The target is an antibiotic biosynthesis monooxygenase from Pseudoxanthomonas. The site spans a helical stretch and the neighboring strands, where hydrophobic side chains lie among charged and polar ones. The binder is a nanobody. All structures here are modeled, so every effect on binding is a prediction rather than a measurement.

Target sequence: MYPDTPPTSVSYRYGLATFIKVQEGARDAFIDVLGEVATVACQTPGCLDYIISLVPGEPHGVFVTEFWRSIDDQRGALHRPEIVALIERCSPLIDRVEQRALEPVA

Starting nanobody: EVQLVESGGGVVQPGGSLRLSCAASGFISDDYFVYWYRQAAGIERELIATISLRGTIKYVDSVKGRFTISRDNSENTMYLQMNSLRAEDTGLYYCARLDIDPFPSFYWGQGTLVTVSS

Computed backbone of the complex, before any changes:
């Protein structure tokens, strides 16, 4: 039995936390399209997590947490035509966006 | 960080024209989406024109043929040319952009008021 080569280190090098306030009545439609973004994004090399959450107390709020092997991998995903098309579908429903870049430490 | 400042709103008669400007300052990237929204009193904010990351331009039917969206990266400014204005075009007009580099960031302007009345 041969020892396996050391696994490629998977580390969260880059994170992004995004709060999105959607227009009144638009949250279900927004989440439907954003769910497609999450699916397609995590078929992209370097996507480690892409999680869409509701925010208690924020009836128009959607929170996205995403973690990537690198910022370049995230940037590459955002230039894919499939992702661009989905962003074009959901971005008209946005009222405002607040973001913070994250450096994972654990 | 990008800051957006709209200008060019005002009072105009029906049939008139206005050119809205949206000047971007701070960190400026070539990879971004452009959006113009409008909001009439008591109505939901409406996306009316876009430029996609790859330069594709789209309009809602109610403004198609009358409004022209554009951008000038040398001036870091986005524009909405509005011709043949109608009373129903009255509202607060917002520019917005989604910048991709160095990471995805969405920015709004504060809005500029357009009033179309005789």
């Amino acid at each position: 039995m041969y020892p396996d080569t050391p696994p490629t280190s998977v580390s969260y090098r880059y994170g992004l936390a995004t709060f999105i306030k959607v227009q009144e009545g638009a949250r279900d439609a927004f989440i439907d399209v954003l769910g497609e973004v999450a699916t397609v994004a995590c078929q992209t090399p370097g996507c480690l997590d892409y999680i869409i959450s509701l925010v208690p107390g924020e009836p128009h709020g959607v929170f996205v947490t995403e973690f990537w092997r690198s910022i370049d991998d995230q940037r590459g995903a955002l230039h894919r035509p499939e992702i661009v098309a989905l962003i074009e579908r959901c971005s008209p429903l946005i009222d405002r966006v607040e973001q913070r870049a994250l450096e994972p430490v654990a | 960080e990008v800051q957006l400042v709209e200008s060019g709103g005002g009072v105009v008669q029906p049939g008139g024209s206005l050119r809205l400007s949206c000047a971007a300052s701070g960190f400026i990237s070539d990879d971004y989406f452009v959006y113009w929204y409008r909001q009439a009193a008591g109505i939901e904010r409406e996306l009316i024109a876009t430029i996609s990351l790859r330069g594709t331009i789209k309009y809602v039917d109610s403004v198609k043929g009358r409004f022209t969206i554009s951008r000038d990266n040398s001036e870091n400014t986005m524009y909405l040319q509005m011709n043949s204005l109608r009373a129903e075009d009255t509202g607060l007009y917002y520019c917005a952009r989604l910048d991709i580099d160095p990471f995805p960031s969405f920015y709004w302007g504060q809005g500029t008021l357009v009033t179309v009345s005789s």

Numbering runs sequentially along each chain, not by an antibody scheme. Every mutation is in the nanobody and is made on the parent sequence, meaning the best design so far.

The first candidate is F33Y+Y35T+D101Q. In CDR1, Phe33 rests against the target's Val84, Ile87 and Glu88, and Tyr35 hydrogen-bonds to its Ser91. In CDR3, Asp101 forms a salt bridge with target Arg75. Predicted affinity is lower. The variant cannot be placed reliably, but shortening residue 35 and neutralizing residue 101 may weaken both polar links.

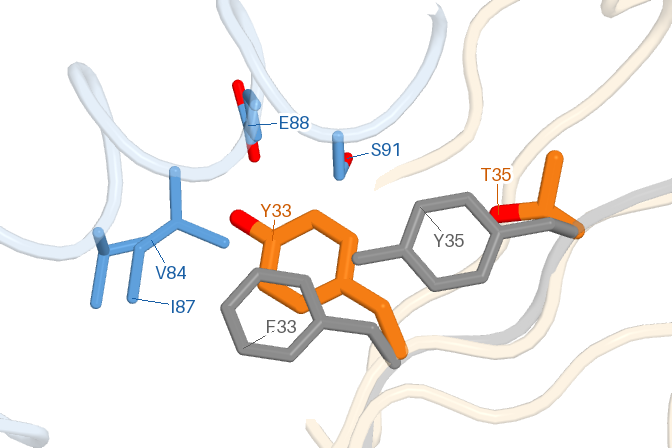
F33Y+Y35T laid onto the parent's pose, with old side chains in gray, new ones in orange, and target Val84, Ile87, Glu88 and Ser91 in blue. These views use one predicted model apiece and draw its polar contacts as dashes; the text counts only contacts that most of the models share.

D31Q+L53R+F106L changes all three CDRs. Asp31 hydrogen-bonds to target His79, Leu53 lies against target His79 and Val84, and Phe106 covers target Ile94 and Val97. This candidate is less likely to bind, by the model. Its pose is uncertain, though a charged arginine beside hydrophobic Val84 is one plausible cost.

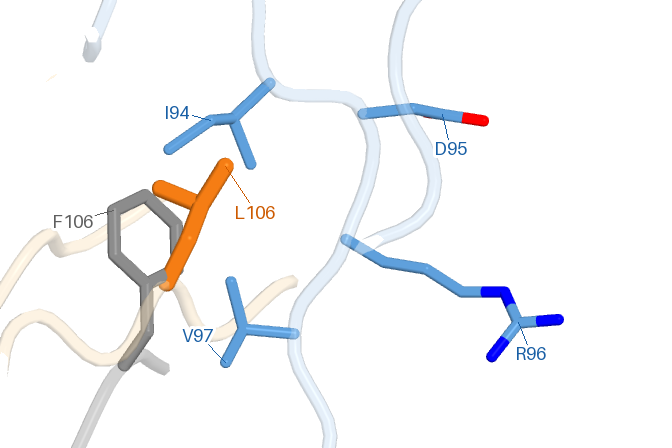
F106L beside target Ile94, Asp95, Arg96 and Val97.

F33Y+S52D+D101Y alters the ring on the target's Val84, Ile87 and Glu88, the serine hydrogen-bonded to that glutamate, and the aspartate paired with target Arg75. The combination is predicted to diminish binding. No dependable structure emerges. Charge may matter, since Asp52 would put one acid beside another while Tyr101 gives up a salt bridge.

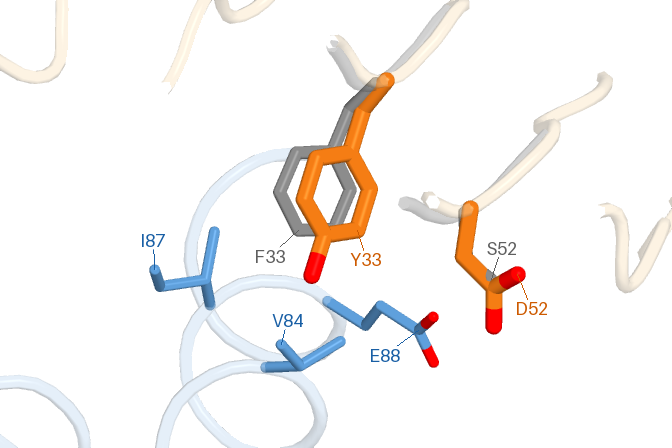
F33Y+S52D laid onto the parent's pose, near target Val84, Ile87 and Glu88.

P104N replaces a CDR3 proline that touches the target's Leu16 and Leu78 and makes a backbone hydrogen bond to its Gln99. The mutation is predicted to be harmful. The new contacts are unresolved, but a polar amide probably suits the space between two leucines poorly.

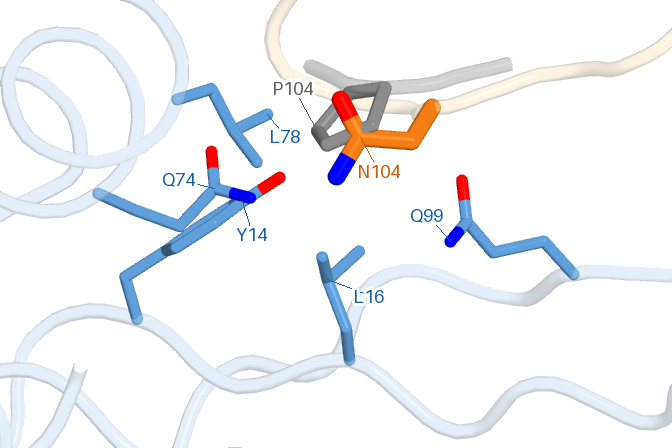
P104N among target Tyr14, Leu16, Gln74, Leu78 and Gln99.

In R54G+F103Q+F106M, the outgoing Arg54 hydrogen-bonds to the backbone of target His79, Phe103 contacts target Leu16, and Phe106 meets target Ile94 and Val97. The result is expected to be a weaker binder. With no trustworthy pose, the loss of aromatic surface against the strands is only a possible explanation.

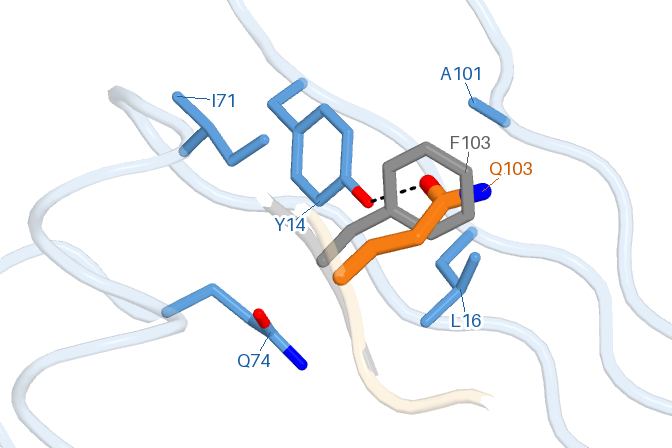
F103Q with target Tyr14, Leu16, Ile71, Gln74 and Ala101.

Y35R+F103L+P104N exchanges the tyrosine bonded to target Ser91 and both CDR3 residues that lean on target Leu16. By the model, binding is less likely, and no clear pose is found. Asn104 is already unfavorable alone, so little can be concluded about its companions.

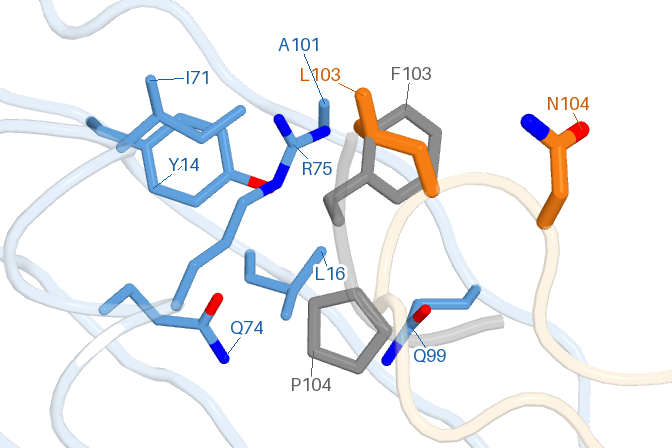
F103L+P104N near target Tyr14, Leu16, Arg75 and Gln99.

P104I returns to the proline between the target's Leu16 and Leu78. Predicted affinity is much higher, and this candidate becomes the parent sequence. Ile104 keeps the backbone hydrogen bond to target Gln99 and now presses against both that residue and target Val97. A branched hydrophobic side chain that favors extended backbone plausibly fits this strand well. Elsewhere, binder Tyr35 gains contact with target Pro92, and binder Asp101 trades its salt bridge for a hydrogen bond to target His79. The predicted gain comes despite binder Arg45 losing its salt bridge to target Asp95 and Phe106 leaving Val97.

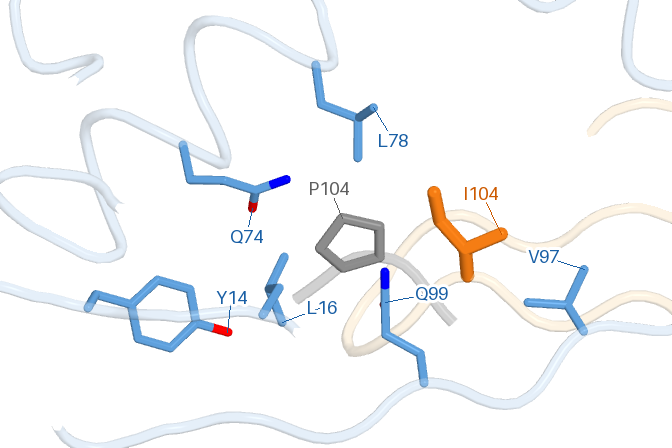
P104I among target Leu16, Leu78, Val97 and Gln99.

With Ile104 carried forward, S52K+L53W+F106Y enlarges residues that touch the target's Glu88, Val84 and Ile94, respectively. This candidate is expected to be a much weaker binder. It has no reliable placement, so crowding from the bulkier CDR2 side chains remains a guess.

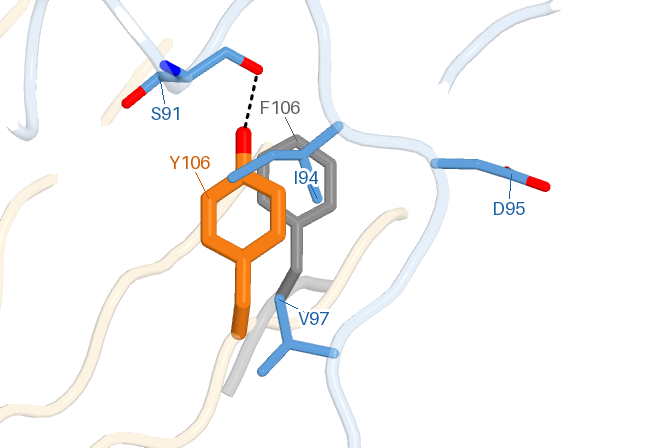
F106Y beside target Ser91, Ile94, Asp95 and Val97.

D101F on its own removes the aspartate now hydrogen-bonded to target His79. It is predicted to diminish binding. Phe101 lies against target Arg75, and in this parent sequence that contact apparently does not repay the lost polar interaction.

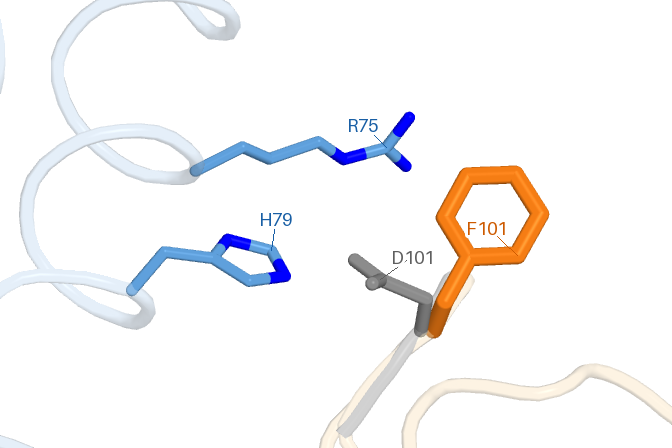
D101F with target Arg75 and His79.

P102S+F103K+F106W reworks CDR3, where Pro102 grazes target Arg75, Phe103 spreads over target Leu16, Gln99 and Ala101, and Phe106 touches target Ile94. Predicted affinity is lower. Ser102 reaches target Ile71, and Trp106 adds target Val97 and a hydrogen bond to the backbone of target Asp95, but Lys103 retains only Gln99. Binder residues 100 and 101 also leave target His79, and Phe33 leaves target Val84. These losses may outweigh the additions.

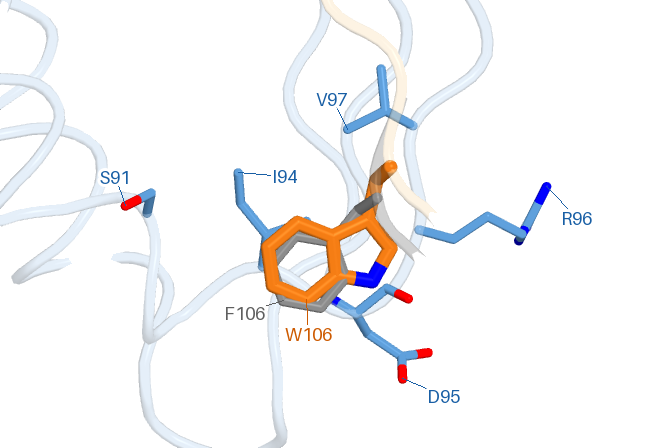
F106W near target Ser91, Ile94, Asp95 and Val97.

L53V+F103M+I104H changes the leucine on target Val84, the phenylalanine over target Leu16, Gln99 and Ala101, and the isoleucine on target Val97 and Gln99. The candidate is far less likely to bind, by the model. Val53 keeps its contact, while Met103 loses Ala101. His104 preserves the backbone hydrogen bond but turns to target Leu78. Losing isoleucine's fit against the strand is the likeliest cause, although it is not isolated here.

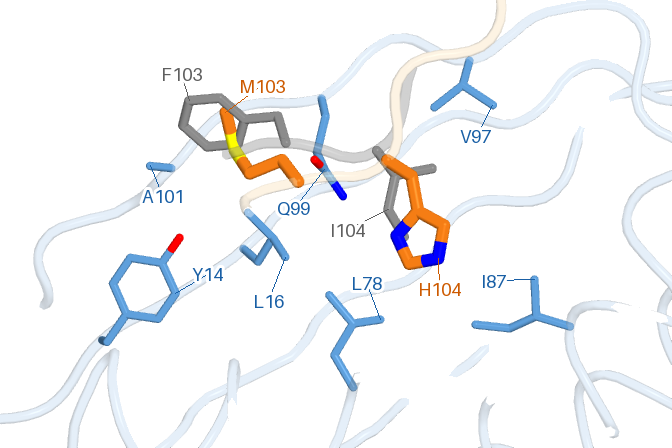
F103M+I104H among target Leu16, Leu78, Val97, Gln99 and Ala101.

D101E+F103I+F106L lengthens the acid bonded to target His79 and replaces the rings on target Leu16 and Ile94. Together the mutations are predicted to be harmful. Glu101 moves against target Arg75, and Leu106 touches target Ile94 and Val97. Ile103 holds only target Gln99, and Ile104 slips off Val97. Reduced coverage of the strands may be responsible, even though binder Arg45 regains its salt bridge.

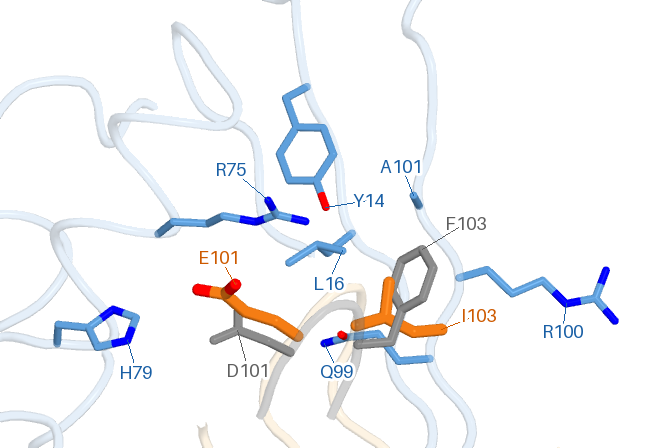
D101E+F103I with target Leu16, Arg75, His79 and Gln99.

I28T+D101E+F103I repeats two of those mutations, at the residues facing target His79 and Leu16, and adds one at Ile28, which has no steady target contact. A weaker binder is again expected. Thr28 stays out of the interface, and Glu101 forms a salt bridge with target Arg75. The same strand contacts disappear at binder positions 103 and 104, which suggests that the shared pair is costly.

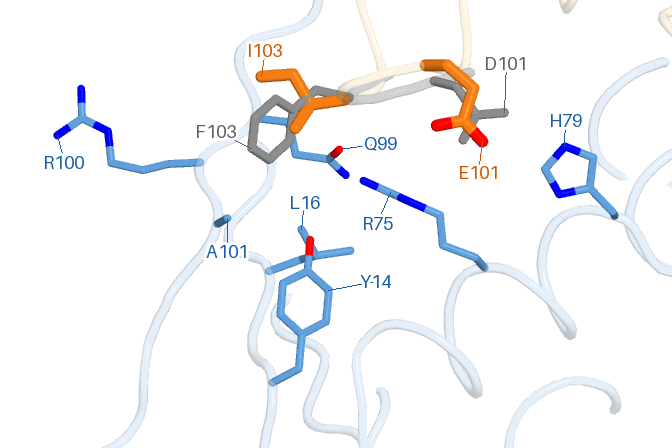
D101E+F103I near target Arg75, His79, Gln99 and Ala101.

F33Y+R54L+I100V acts along the helical part of the site. Phe33 sits on target Val84, Ile87 and Glu88, Arg54 bonds to the backbone of target His79, and Ile100 touches that histidine. The set is predicted to boost binding and becomes the parent sequence. Tyr33 keeps the ring's contacts and adds a hydrogen bond to the Val84 backbone, Leu54 settles on target Pro81 and Val84, and Val100 only brushes target Arg75 and Leu78. Binder Thr50 gains a hydrogen bond to Glu88, while Asp101 loses His79 and Ile104 loses target Val97. A closer fit around Val84 probably helps, but no single mutation can take the credit.

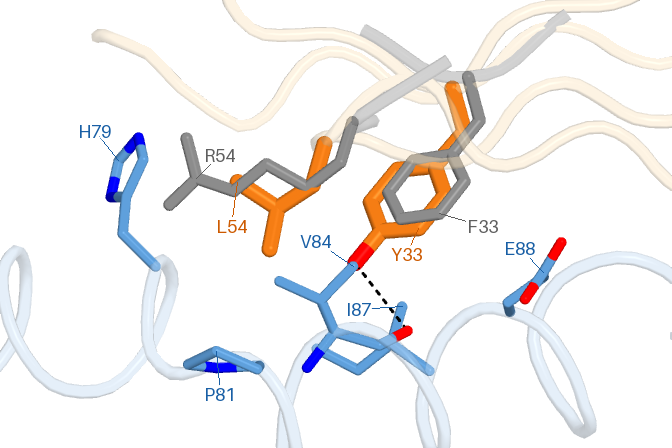
F33Y+R54L beside target His79, Pro81, Val84, Ile87 and Glu88.

L98V shortens a CDR3 leucine that makes only glancing contact with the target's Ile87, Ser91 and Ile94. Predicted affinity is much lower, and the pose becomes uncertain. Such light contacts do not explain so large an effect. Leu98 may instead support the shape of the loop.

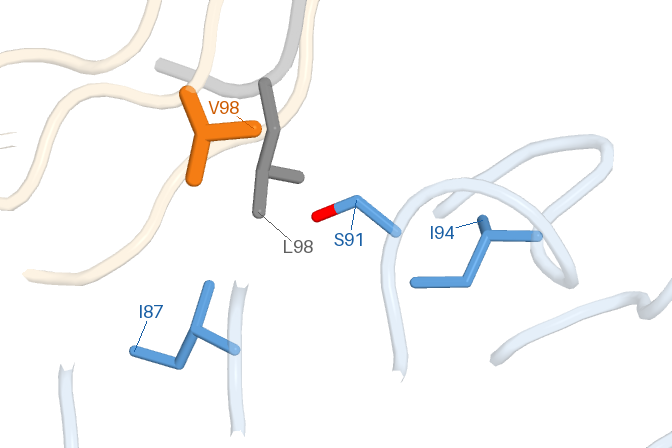
L98V with target Ile87, Ser91 and Ile94.

Y33F+K58R+F103Y removes the hydroxyl bonded to target Val84, replaces the lysine paired with target Glu88, and adds a hydroxyl to the ring over target Leu16, Gln99 and Ala101. The model makes this candidate less likely to bind. Phe33 keeps its packing without the hydrogen bond, Arg58 touches Glu88 without a salt bridge, and Tyr103 retains only Ala101. Binder Thr50 also loses its bond to Glu88, so a thinner polar network is a reasonable explanation.

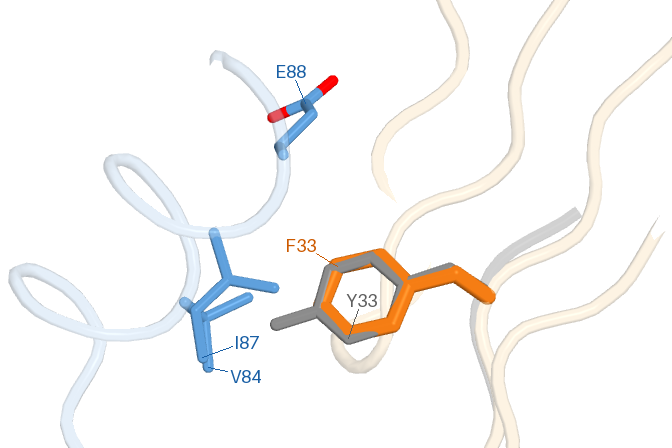
Y33F against target Val84, Ile87 and Glu88.

L54M+V100F+D101K changes the leucine on target Pro81 and Val84, the valine near target Leu78, and the aspartate that, in this parent sequence, again pairs with target Arg75. It is predicted to diminish binding sharply. Met54 loses Pro81, Phe100 reaches target Leu78 and Ile87, and Lys101 finds no steady partner. Reversing the charge beside an arginine is a likely contributor.

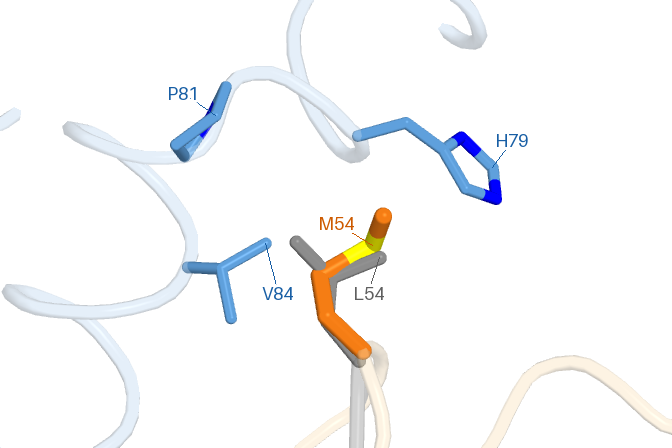
L54M near target His79, Pro81 and Val84.

D101F+F103N+F106L replaces the aspartate paired with target Arg75, the ring over target Leu16, Gln99 and Ala101, and the ring on target Ile94 and Val97. This candidate is expected to be a stronger binder, and all three mutations are kept. Phe101 nestles against the target's Ile71, Arg75 and Leu78, while binder Asp31 takes over the salt bridge and Val100 closes on Leu78. Asn103 merely skims the strands, and Leu106 keeps Ile94. Broader packing and a replacement partner for Arg75 may explain why Phe101 fits here despite its earlier result alone, but both the parent sequence and the accompanying mutations differ.

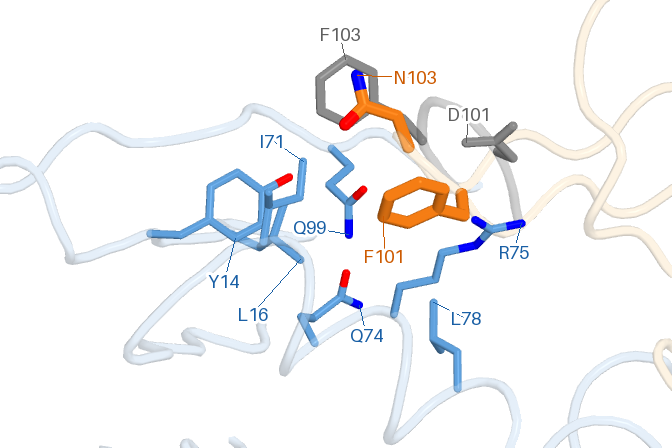
D101F+F103N among target Tyr14, Leu16, Ile71, Arg75, Leu78 and Gln99.

That candidate is the best overall. It carries F33Y+R54L+I100V+D101F+F103N+P104I+F106L, its modeled interface is confident, and its predicted affinity is much higher than that of the starting nanobody.

Final nanobody: EVQLVESGGGVVQPGGSLRLSCAASGFISDDYYVYWYRQAAGIERELIATISLLGTIKYVDSVKGRFTISRDNSENTMYLQMNSLRAEDTGLYYCARLDVFPNISLYWGQGTLVTVSS

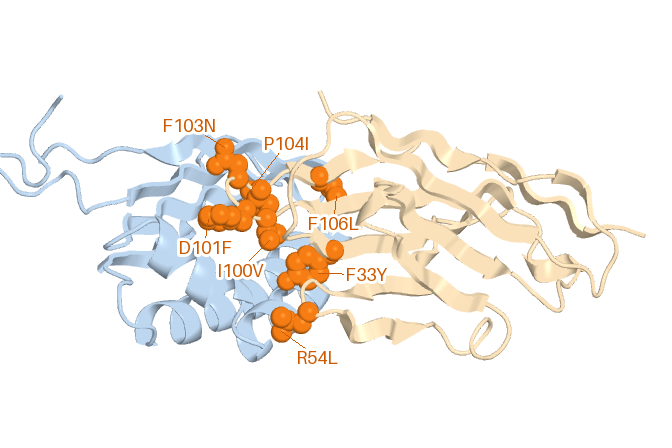
The whole final complex, with the target in pale blue, the binder in pale orange, and side chains that differ from the start as orange spheres.

The predictions favor a binder that covers the hydrophobic patches on both the helices and the strands while pairing the nearby charges. The clearest preferences, each isolated by a single mutation, are isoleucine at binder position 104, beside target Val97 and Gln99, and leucine over valine at position 98. Around target Pro81 and Val84, the favored arrangement has tyrosine at 33 and leucines at 53 and 54. Binder Thr50 and Lys58 supply polar partners for target Glu88, and Tyr35 does so for target Ser91. Position 101 can be an aspartate or, in a setting where binder Asp31 pairs with target Arg75, a phenylalanine reaching target Ile71 and Leu78, with a small valine at 100 alongside. Position 106 keeps a hydrophobic side chain on target Ile94.

The predictions argue against asparagine at 104 and, on evidence from combined mutations only, against histidine there, lysine at 101, and charged or bulky replacements at 52 and 53. Most candidates that replace Phe103 fare worse, yet the best design has asparagine there, so binder positions 101, 103 and 106 are best judged together.